# Shaping a minibinder against a Carnobacterium helix-turn-helix protein

The target is a helix-turn-helix family protein from Carnobacterium, and the sequence used here may be only part of it. The binder is an 80-residue minibinder with three helices.

Target sequence: MNYLGIKIKNKRLLKNLTQAELAYEICTQATISNLESNGNVPTLNILLAIAKRLSIEISELSEIINISDYIKKEEKWNTQVLNRLRMLCSKLKYQEAYDLLLNELKFDELKDRFEFRQYYYYKGITSLLAKDNFADAHFNFNLALSTGEQRELDLFDVLSTNGIAMTYFLDSETDKARTYFDKALLQLNQLMDYLNLNQESLEIIKIYYNTAKFHSSVKEYQKAIELCNFGIALQKQQNMNFELDKLYYEKGFNLYKLGRKKEAEEYYYYAAALAKMDNHDLILDIIKIDMQEFNLTGYTYWE

Starting binder: MEKKSEKEKNEEIEKLMKNIAEKFLFFMRHLADRNPDMSAEQLRRRFRQLLWLFGVRSKASKYLSDAFNEFIFRYEEKKK

Co-folded model of the target and the binder:
């Protein structure tokens, strides 16, 4: 039953207004038609302007809709979009994340410095990993770091510093990349005791994993293993398995490069089992290729 | 001792290599189709980023790079 739409239509007709006349300088005529016919409620500002023109008191409106719940729903939109961005990025779906950010995030409704930092971080990481745009990545990561008057670090400061490191590394600026990877780790260490690990472990794992891959790429295999260990320990502490197959794979590879083949075999087993259980077919294929090339017997043991 | 012959092991690896190459080239084809103004150099940078992102190294990296070089050659032919 469309009680709001019926009330709007009845009040409009009592004032001898067309839908276009009611909409004038407030919204489109289609907005009025959708409200009256389907009950599609517009934004609160538009609804209040329509009610004012129709001489509908706020108290009358409150009898039909819960204005407090309506306000809370609008305040949650950007939170929902940011959560969806987080999940798309966790699945490496960076083009979809880029499109979501541009099409659905309501920039004018960002409420505080933390939301602006999230916005700039996600714009930076999608510019880097969806659009291969180093200039835009640097620009947005630096905006995230400079946004607001806060002097205290938050997790998105660390993520943005790590993002700058990734941008330099992917742009073949290895020395600059190292500087920013080191800085992000120091920032993370300073922040660790204040983080809610139940809700923020995904981001922390990403920092450790990306940094481990960097050190592996510059042949610092022991450092890469240490970073993998931090990520693995966090997952065990939180009873989670997010990115665990990738962490075990990375550890196994670096153990192999250090000549610790028996240990490498063990972690390749773990990585393969987890990748198979989680249906991560691409990583499983990569693991199998490595195991055969390196003559690791772990794969044959599990078959 | 496992029963797999050297021929069977080589065939298995070849199938795995073809499977990952198909997936990576699908991503690269999709990227090129959505961004027709991208240069071959930009596509090559994106390809290297994908290898790093997915942790592709060693023999798999060599195989994929060879397959990508063929893709890039055809891409440059179409741009003529």
């Amino acid at each position: 039953m469309n009680y709001l739409g019926i009330k709007i239509k009845n009040k409009r007709l009592l004032k001898n207004l067309t839908q276009a006349e009611l909409a004038y300088e407030i919204c489109t005529q289609a907005t009025i038609s959708n409200l009256e016919s389907n009950g599609n409620v517009p934004t609160l500002n538009i609804l209040l302007a329509i009610a004012k023109r129709l001489s509908i008191e706020i108290s009358e409106l409150s009898e039909i809709i819960n204005i407090s719940d309506y306000i809370k729903k609008e305040e949650k939109w950007n939170t929902q979009v940011l959560n969806r961005l987080r999940m798309l990025c966790s699945k490496l779906k960076y083009q979809e994340a880029y499109d979501l950010l541009l099409n659905e995030l309501k920039f004018d409704e960002l409420k505080d410095r933390f939301e602006f930092r999230q916005y700039y971080y996600y714009k930076g990481i999608t510019s880097l990993l969806a659009k291969d745009n180093f200039a835009d990545a640097h620009f947005n990561f630096n905006l995230a770091l400079s946004t607001g008057e806060q002097r205290e670090l938050d997790l998105f400061d660390v993520l943005s510093t790590n993002g700058i490191a990734m941008t330099y590394f992917l742009d073949s600026e290895t020395d600059k990349a190292r500087t920013y990877f080191d800085k992000a780790l120091l920032q993370l260490n300073q922040l660790m005791d204040y983080l809610n690990l139940n809700q923020e472990s995904l981001e922390i794992i990403k920092i450790y994993y990306n940094t481990a891959k960097f050190h592996s790429s510059v042949k610092e295999y022991q450092k890469a293993i240490e970073l993998c260990n931090f990520g693995i320990a966090l997952q065990k502490q939180q009873n989670m398995n997010f990115e665990l197959d990738k962490l075990y794979y990375e550890k196994g590879f670096n153990l192999y490069k250090l000549g610790r083949k028996k240990e490498a075999e063990e972690y390749y087993y773990y990585a393969a089992a987890l990748a198979k259980m989680d249906n991560h077919d691409l990583i499983l294929d990569i693991i199998k290729i490595d195991m055969q090339e390196f003559n690791l017997t772990g794969y044959t043991y599990w078959e | 001792m496992e029963k797999k012959s050297e021929k069977e092991k080589n065939e298995e690896i070849e199938k795995l290599m073809k499977n990952i190459a198909e997936k990576f080239l699908f991503f690269m084809r999709h990227l090129a189709d959505r961004n027709p103004d991208m240069s071959a150099e930009q596509l090559r940078r994106r390809f290297r980023q994908l290898l790093w992102l997915f942790g592709v190294r060693s023999k798999a990296s060599k195989y994929l790079s060879d397959a990508f070089n063929e893709f890039i050659f055809r891409y440059e032919e179409k741009k003529k």

The site is built mostly from target helices. Binder helix 1 lies along a stretch that includes target L282, D285, I289 and Q292. Helix 2 crosses a mixed polar and hydrophobic surface bearing target D132, F134, M166, F169, L170 and K213. The following loop and the start of helix 3 reach target Y249, E250, F253 and E293.

All structures and binding outcomes here are computed, and none has been measured. Each step makes one mutation in the parent, the best design up to that point, and is judged against it.

## The N-terminus and the three helices

Does E2->D sacrifice binding strength? No, predicted strength is preserved. Binder position 2 lies in the N-terminal loop, where neither glutamate nor aspartate makes a lasting contact with the target. Shortening the side chain while keeping its charge appears to change little, and the starting design remains the parent.

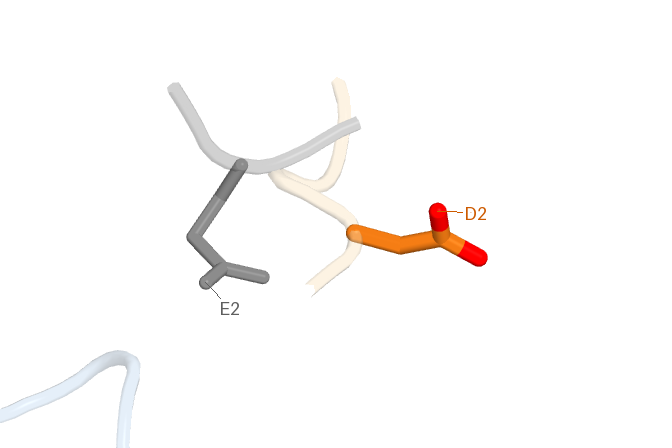
Close-up of E2->D with the old binder laid onto the new pose and no target residue near enough to draw; in the close-ups, the old side chain is gray, the new one orange and target residues blue. Each close-up shows one of several predicted models, with close polar atoms joined by dashes; the text counts only contacts that most of the models share.

What is the call on A60->G: keep, cut, or indifferent? Cut; predicted binding worsens. Binder A60, near the start of helix 3, rests its methyl group against target I289. Glycine gives up that contact and only grazes target E293. The lost hydrophobic contact may be responsible in this parent, as may glycine's tendency to loosen a helix.

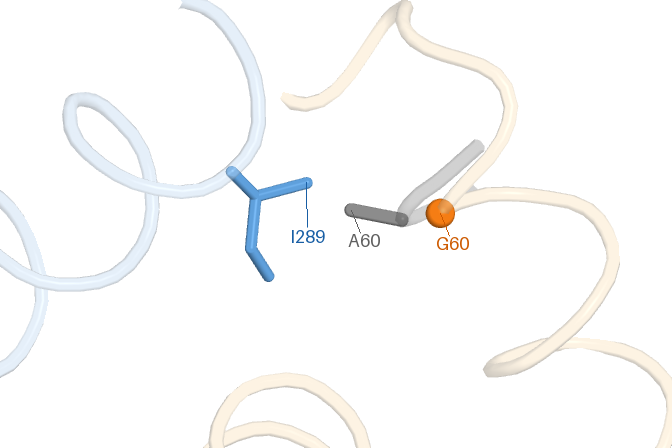
Close-up of A60->G with target I289.

Would ordering W52->Q give a better binder than the parent? No, the prediction is a far worse binder. W52, on binder helix 2, nestles against target M166, F169, L170 and K213, and its backbone hydrogen-bonds to K213. With glutamine, the binder cannot be placed reliably on the target, so there are no new contacts to interpret. The likely reason is that a smaller, polar side chain cannot replace the broad indole ring on this largely hydrophobic patch. W52 stays.

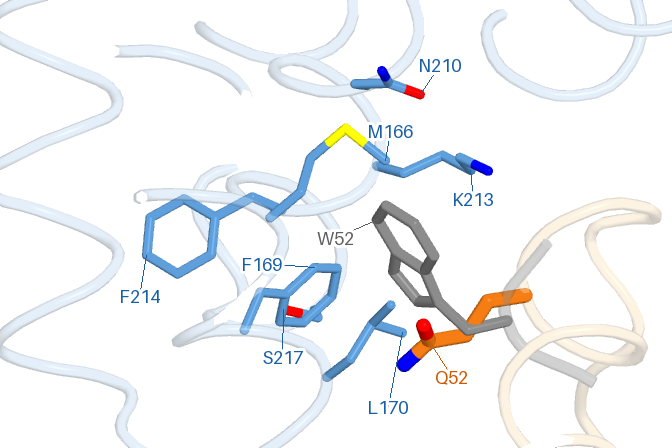
Close-up of W52->Q with target M166, F169, L170, N210, K213, F214 and S217.

Does the E2->T variant weaken or strengthen the association with the target? It is predicted to do neither. Threonine removes the negative charge at binder position 2 and, like glutamate, finds no consistent partner. Elsewhere, the salt bridge from binder R45 to target D132 disappears with no evident cost, which suggests that this pairing is dispensable. The mutation is not carried forward.

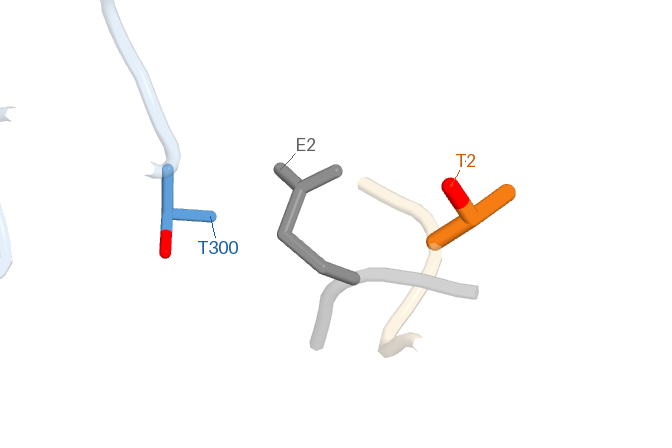
Close-up of E2->T with target T300.

Could M17->N give the target a stronger partner than the parent? No, a weaker one is expected. M17, on binder helix 1, lies against target I289, whereas the shorter, polar asparagine hardly reaches it. Binder K59 also loses its backbone hydrogen bond to target E293. New contacts from binder M1 to target Y301 and from binder W52 to target S217 do not compensate. An amide is probably a poor replacement for a flexible hydrophobic chain beside an isoleucine, and methionine is retained.

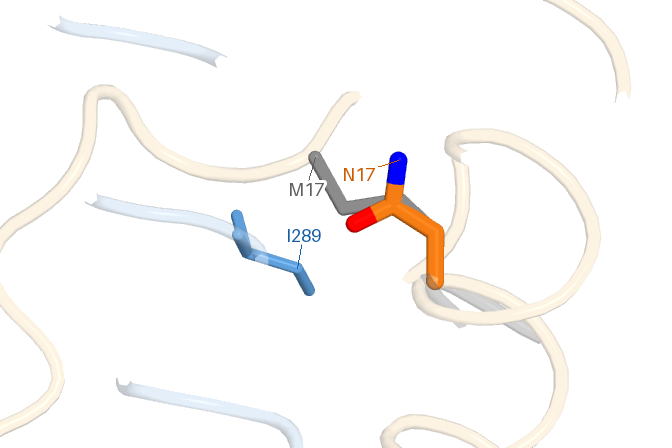
Close-up of M17->N with target I289.

## Helix 2 and the flanks of the interface

Does Q49->T come at the expense of binding strength? No, predicted strength improves. On binder helix 2, Q49 hydrogen-bonds to target D132 and leans against target L170. Threonine keeps a hydrogen bond to D132 with a shorter side chain and gives up the L170 contact.

Its neighbors rearrange too. Binder R46 gains a salt bridge to target D132 and a hydrogen bond to the backbone of target A130, while binder L53 settles against target Y94. The binder loses its R34 and R45 salt bridges, to target D99 and D132 respectively, and the hydrogen bond from its N35 to target K131. One reading is that the compact threonine lets helix 2 seat more favorably, though no single contact can be credited. The T49 design becomes the parent.

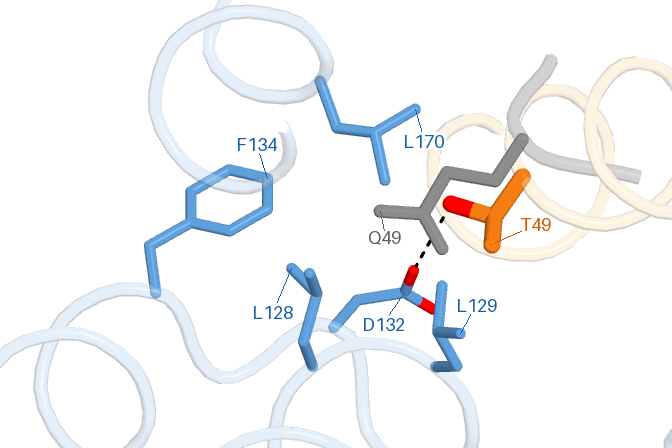
Close-up of Q49->T with target L128, L129, D132, F134 and L170.

Is K9->Q one to keep, one to cut, or a matter of indifference? Indifferent; predicted binding is flat. In the new parent, K9 on binder helix 1 touches target Q292, and the neutral glutamine has no regular contact. Neither that touch nor the positive charge seems to contribute much. The parent is unchanged.

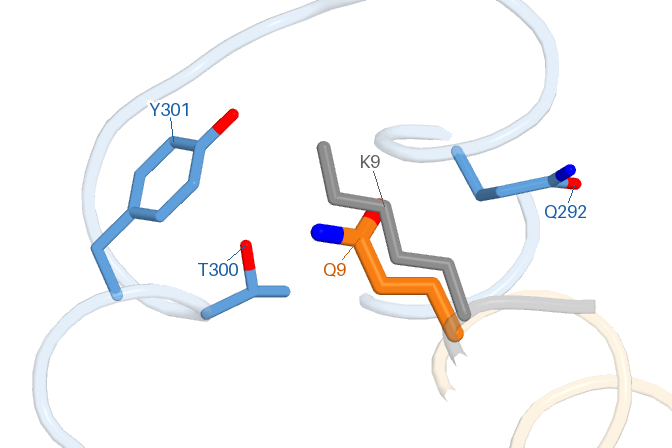
Close-up of K9->Q with target Q292, T300 and Y301.

Would ordering A60->G, now on the T49 parent, give a better binder? No, it is predicted to give an equivalent one. Glycine again loses the helix 3 contact with target I289, and binder I13 comes away from I289 as well. Meanwhile binder K4, K9 and E12 pick up contacts with target Y299, N295 and Q292, respectively. These might offset the loss, or the T49 interface may simply depend less on the alanine. The same mutation can thus fare differently in different parents. With nothing gained, A60 stays.

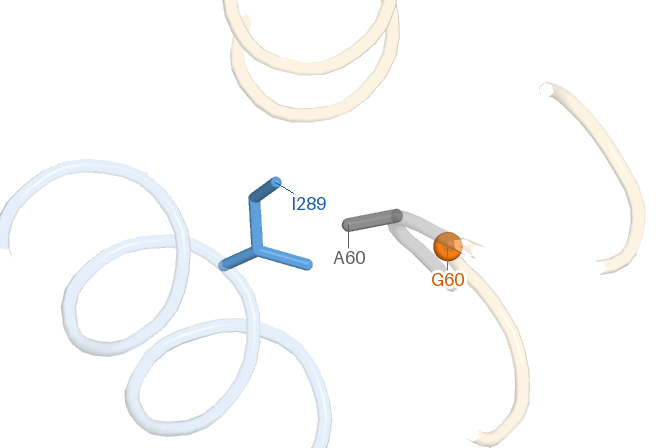
Close-up of A60->G in the T49 design, with target I289.

Does R48->W loosen or tighten the binder's hold on the target? Neither, according to the prediction. R48, on binder helix 2, hydrogen-bonds to target S172 and to the backbone of target L170. Tryptophan loses these bonds without finding a place for its ring, and the salt bridge from binder K4 to target E303 also goes. Such polar contacts may be worth little because water can satisfy the same groups. The parent keeps its arginine.

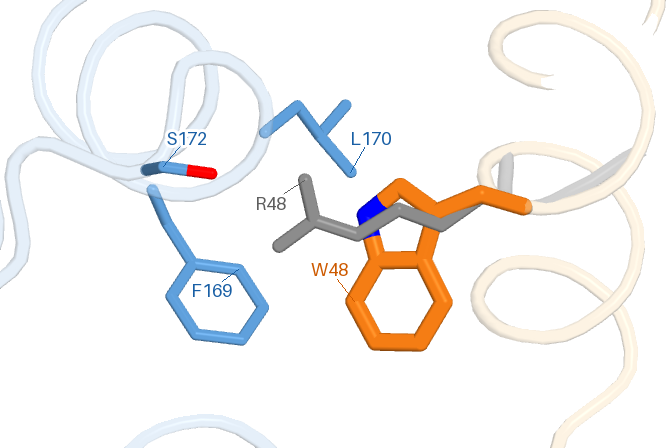
Close-up of R48->W with target F169, L170 and S172.

Might M1->A offer the target a stronger partner? No, an equivalent one in the model. The binder's first residue has no settled contact as methionine, while alanine lies against target Y301. Binder I20 also gains a contact with target I286. These additions bring no predicted benefit, perhaps because a small contact at a flexible chain end is easily broken. The mutation is left behind.

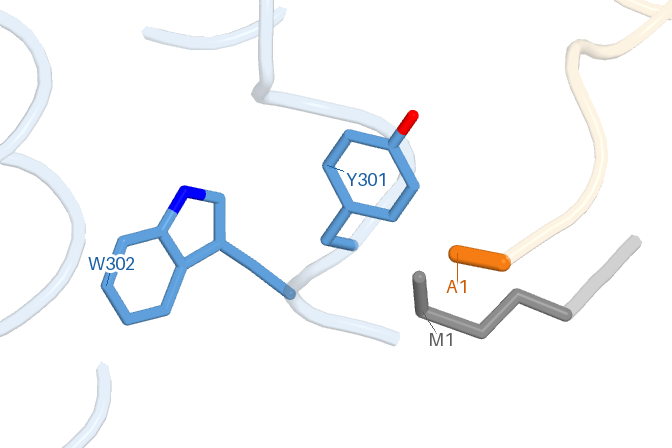
Close-up of M1->A with target Y301 and W302.

Is any binding strength given up with E2->S? No, computed strength holds steady. Serine at binder position 2 stays free of the target, and a new contact between binder I13 and target Y299 makes no evident difference. Aspartate, threonine and serine have all been neutral here, as would be expected of a position facing solvent. The T49 design remains the parent.

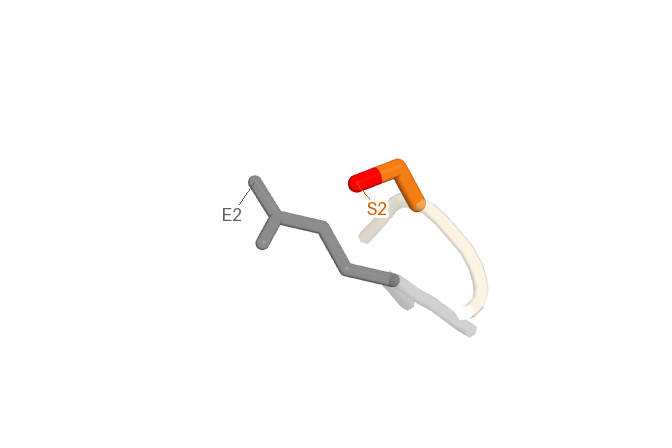
Close-up of E2->S with the old binder laid onto the new pose and no target residue near enough to draw.

## Around the turn after helix 2, and the N-terminal loop

What is the call on G55->S: keep, cut, or indifferent? Keep; predicted binding improves. G55 sits in the binder loop just after helix 2 and, in this parent, only brushes target Y249 and I286. Serine makes a hydrogen bond to target Y209, while binder W52 loses a contact with target N210. A small polar residue plausibly fits the turn while reaching a partner that glycine left unused, and it may also make the loop less flexible. The Q49->T/G55->S design becomes the parent.

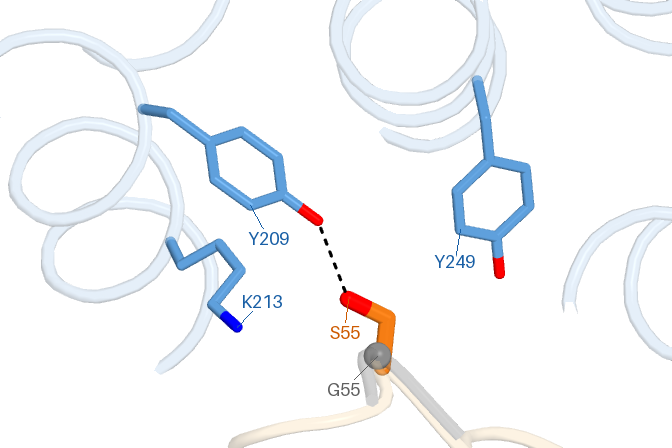
Close-up of G55->S with target Y209, K213 and Y249.

Would L53->F be a better binder to order than the parent? No, it is predicted to be worse. L53, near the end of binder helix 2, sits against target Y94 and hydrogen-bonds through its backbone to target K213. Phenylalanine keeps both interactions and also reaches target L92, while binder S55 gains contact with target Y249, including a backbone hydrogen bond. However, the hydrogen bonds from binder N10 to target Q292 and from binder R57 to target S216 are lost. The local contacts alone do not explain the decline; the larger ring may nudge the binder out of its preferred position. Leucine stays.

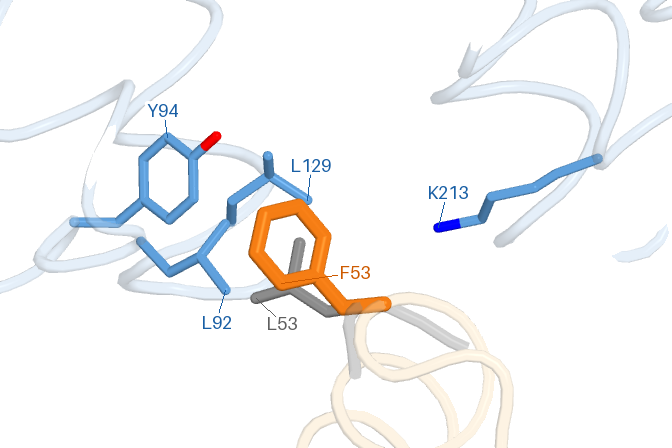
Close-up of L53->F with target L92, Y94, L129 and K213.

Does the R57->Y variant weaken or strengthen the association? It weakens the modelled association. From the binder loop before helix 3, R57 forms a salt bridge with target E250, hydrogen-bonds to target S216 and lies against target F253. Tyrosine contacts target Y249, E250 and F253 and hydrogen-bonds to E250, but it has no charge to pair and misses S216.

Other contacts shift as well. Binder L53 leaves target Y94, binder F54 trades target L92 for I283, and binder N10 loses its bond to target Q292. Gains from binder L16 to target D285 and from binder S55 to target Y249 do not make up the difference. Arginine probably suits this spot because it can pair with an acid and lie along an aromatic ring at once, and it is retained.

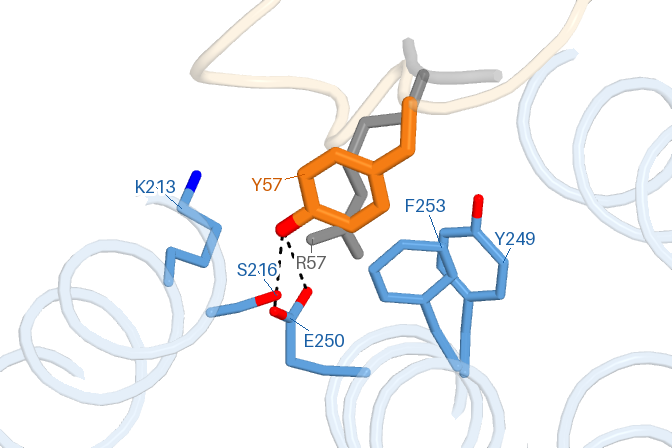
Close-up of R57->Y with target K213, S216, Y249, E250 and F253.

Could K4->Q make the binder a stronger partner for the target? No, an equivalent one is predicted. K4, in the binder's N-terminal loop, only skims target E303 in this parent, and glutamine makes no persistent contact. Binder K59 gains a hydrogen bond to target Q292 without changing the outcome. The charge at position 4 appears to matter little, and the parent stands.

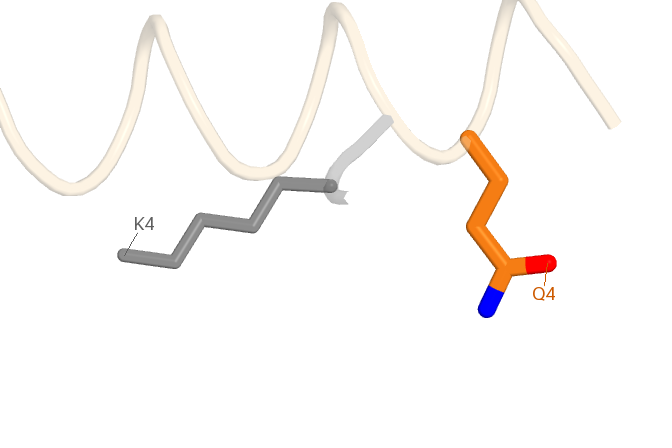
Close-up of K4->Q with the old binder laid onto the new pose and no target residue near enough to draw.

## What the target wants from a binder

The best design overall is Q49->T/G55->S. It is predicted to bind far better than the starting design, and its interface is modelled with confidence.

Final binder: MEKKSEKEKNEEIEKLMKNIAEKFLFFMRHLADRNPDMSAEQLRRRFRTLLWLFSVRSKASKYLSDAFNEFIFRYEEKKK

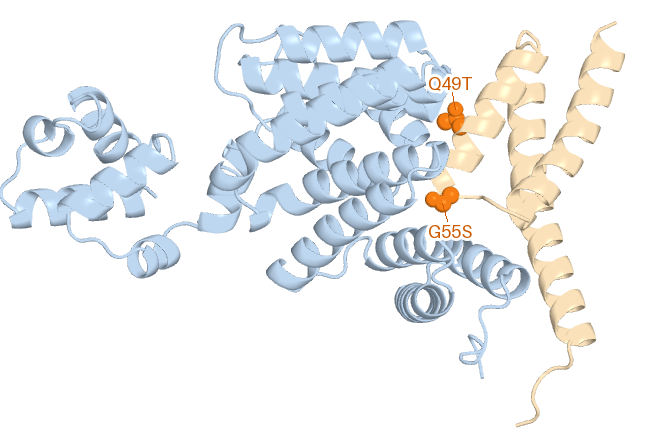
The whole final complex, with the target in pale blue, the binder in pale orange and the side chains that differ from the start as orange spheres.

The predictions favor a large aromatic anchor at binder position 52, where tryptophan covers target M166, F169, L170 and K213. Around it, they prefer a compact threonine at binder 49 bonding to target D132, leucine at 53 beside target Y94, serine at 55 reaching target Y209, and arginine at 57 pairing with target E250.

Along target I289, the models favor a hydrophobic residue at binder 17. Alanine is the safer choice at binder 60, since glycine was harmful in one parent and neutral in another. Binder I13, L16, I20, R46 and F54 also line the interface, but their preferences were not tested.

The changes to avoid, by these predictions, are polar amides at binder 52 or 17, the bulkier phenylalanine at 53, and the uncharged tyrosine at 57. Binder positions 1, 2, 4, 9 and 48 tolerate the substitutions tried but gain nothing from them. Overall, the predictions favor preserving the hydrophobic contacts and placing small hydroxyl side chains near the anchor, where the target offers a hydrogen-bonding partner.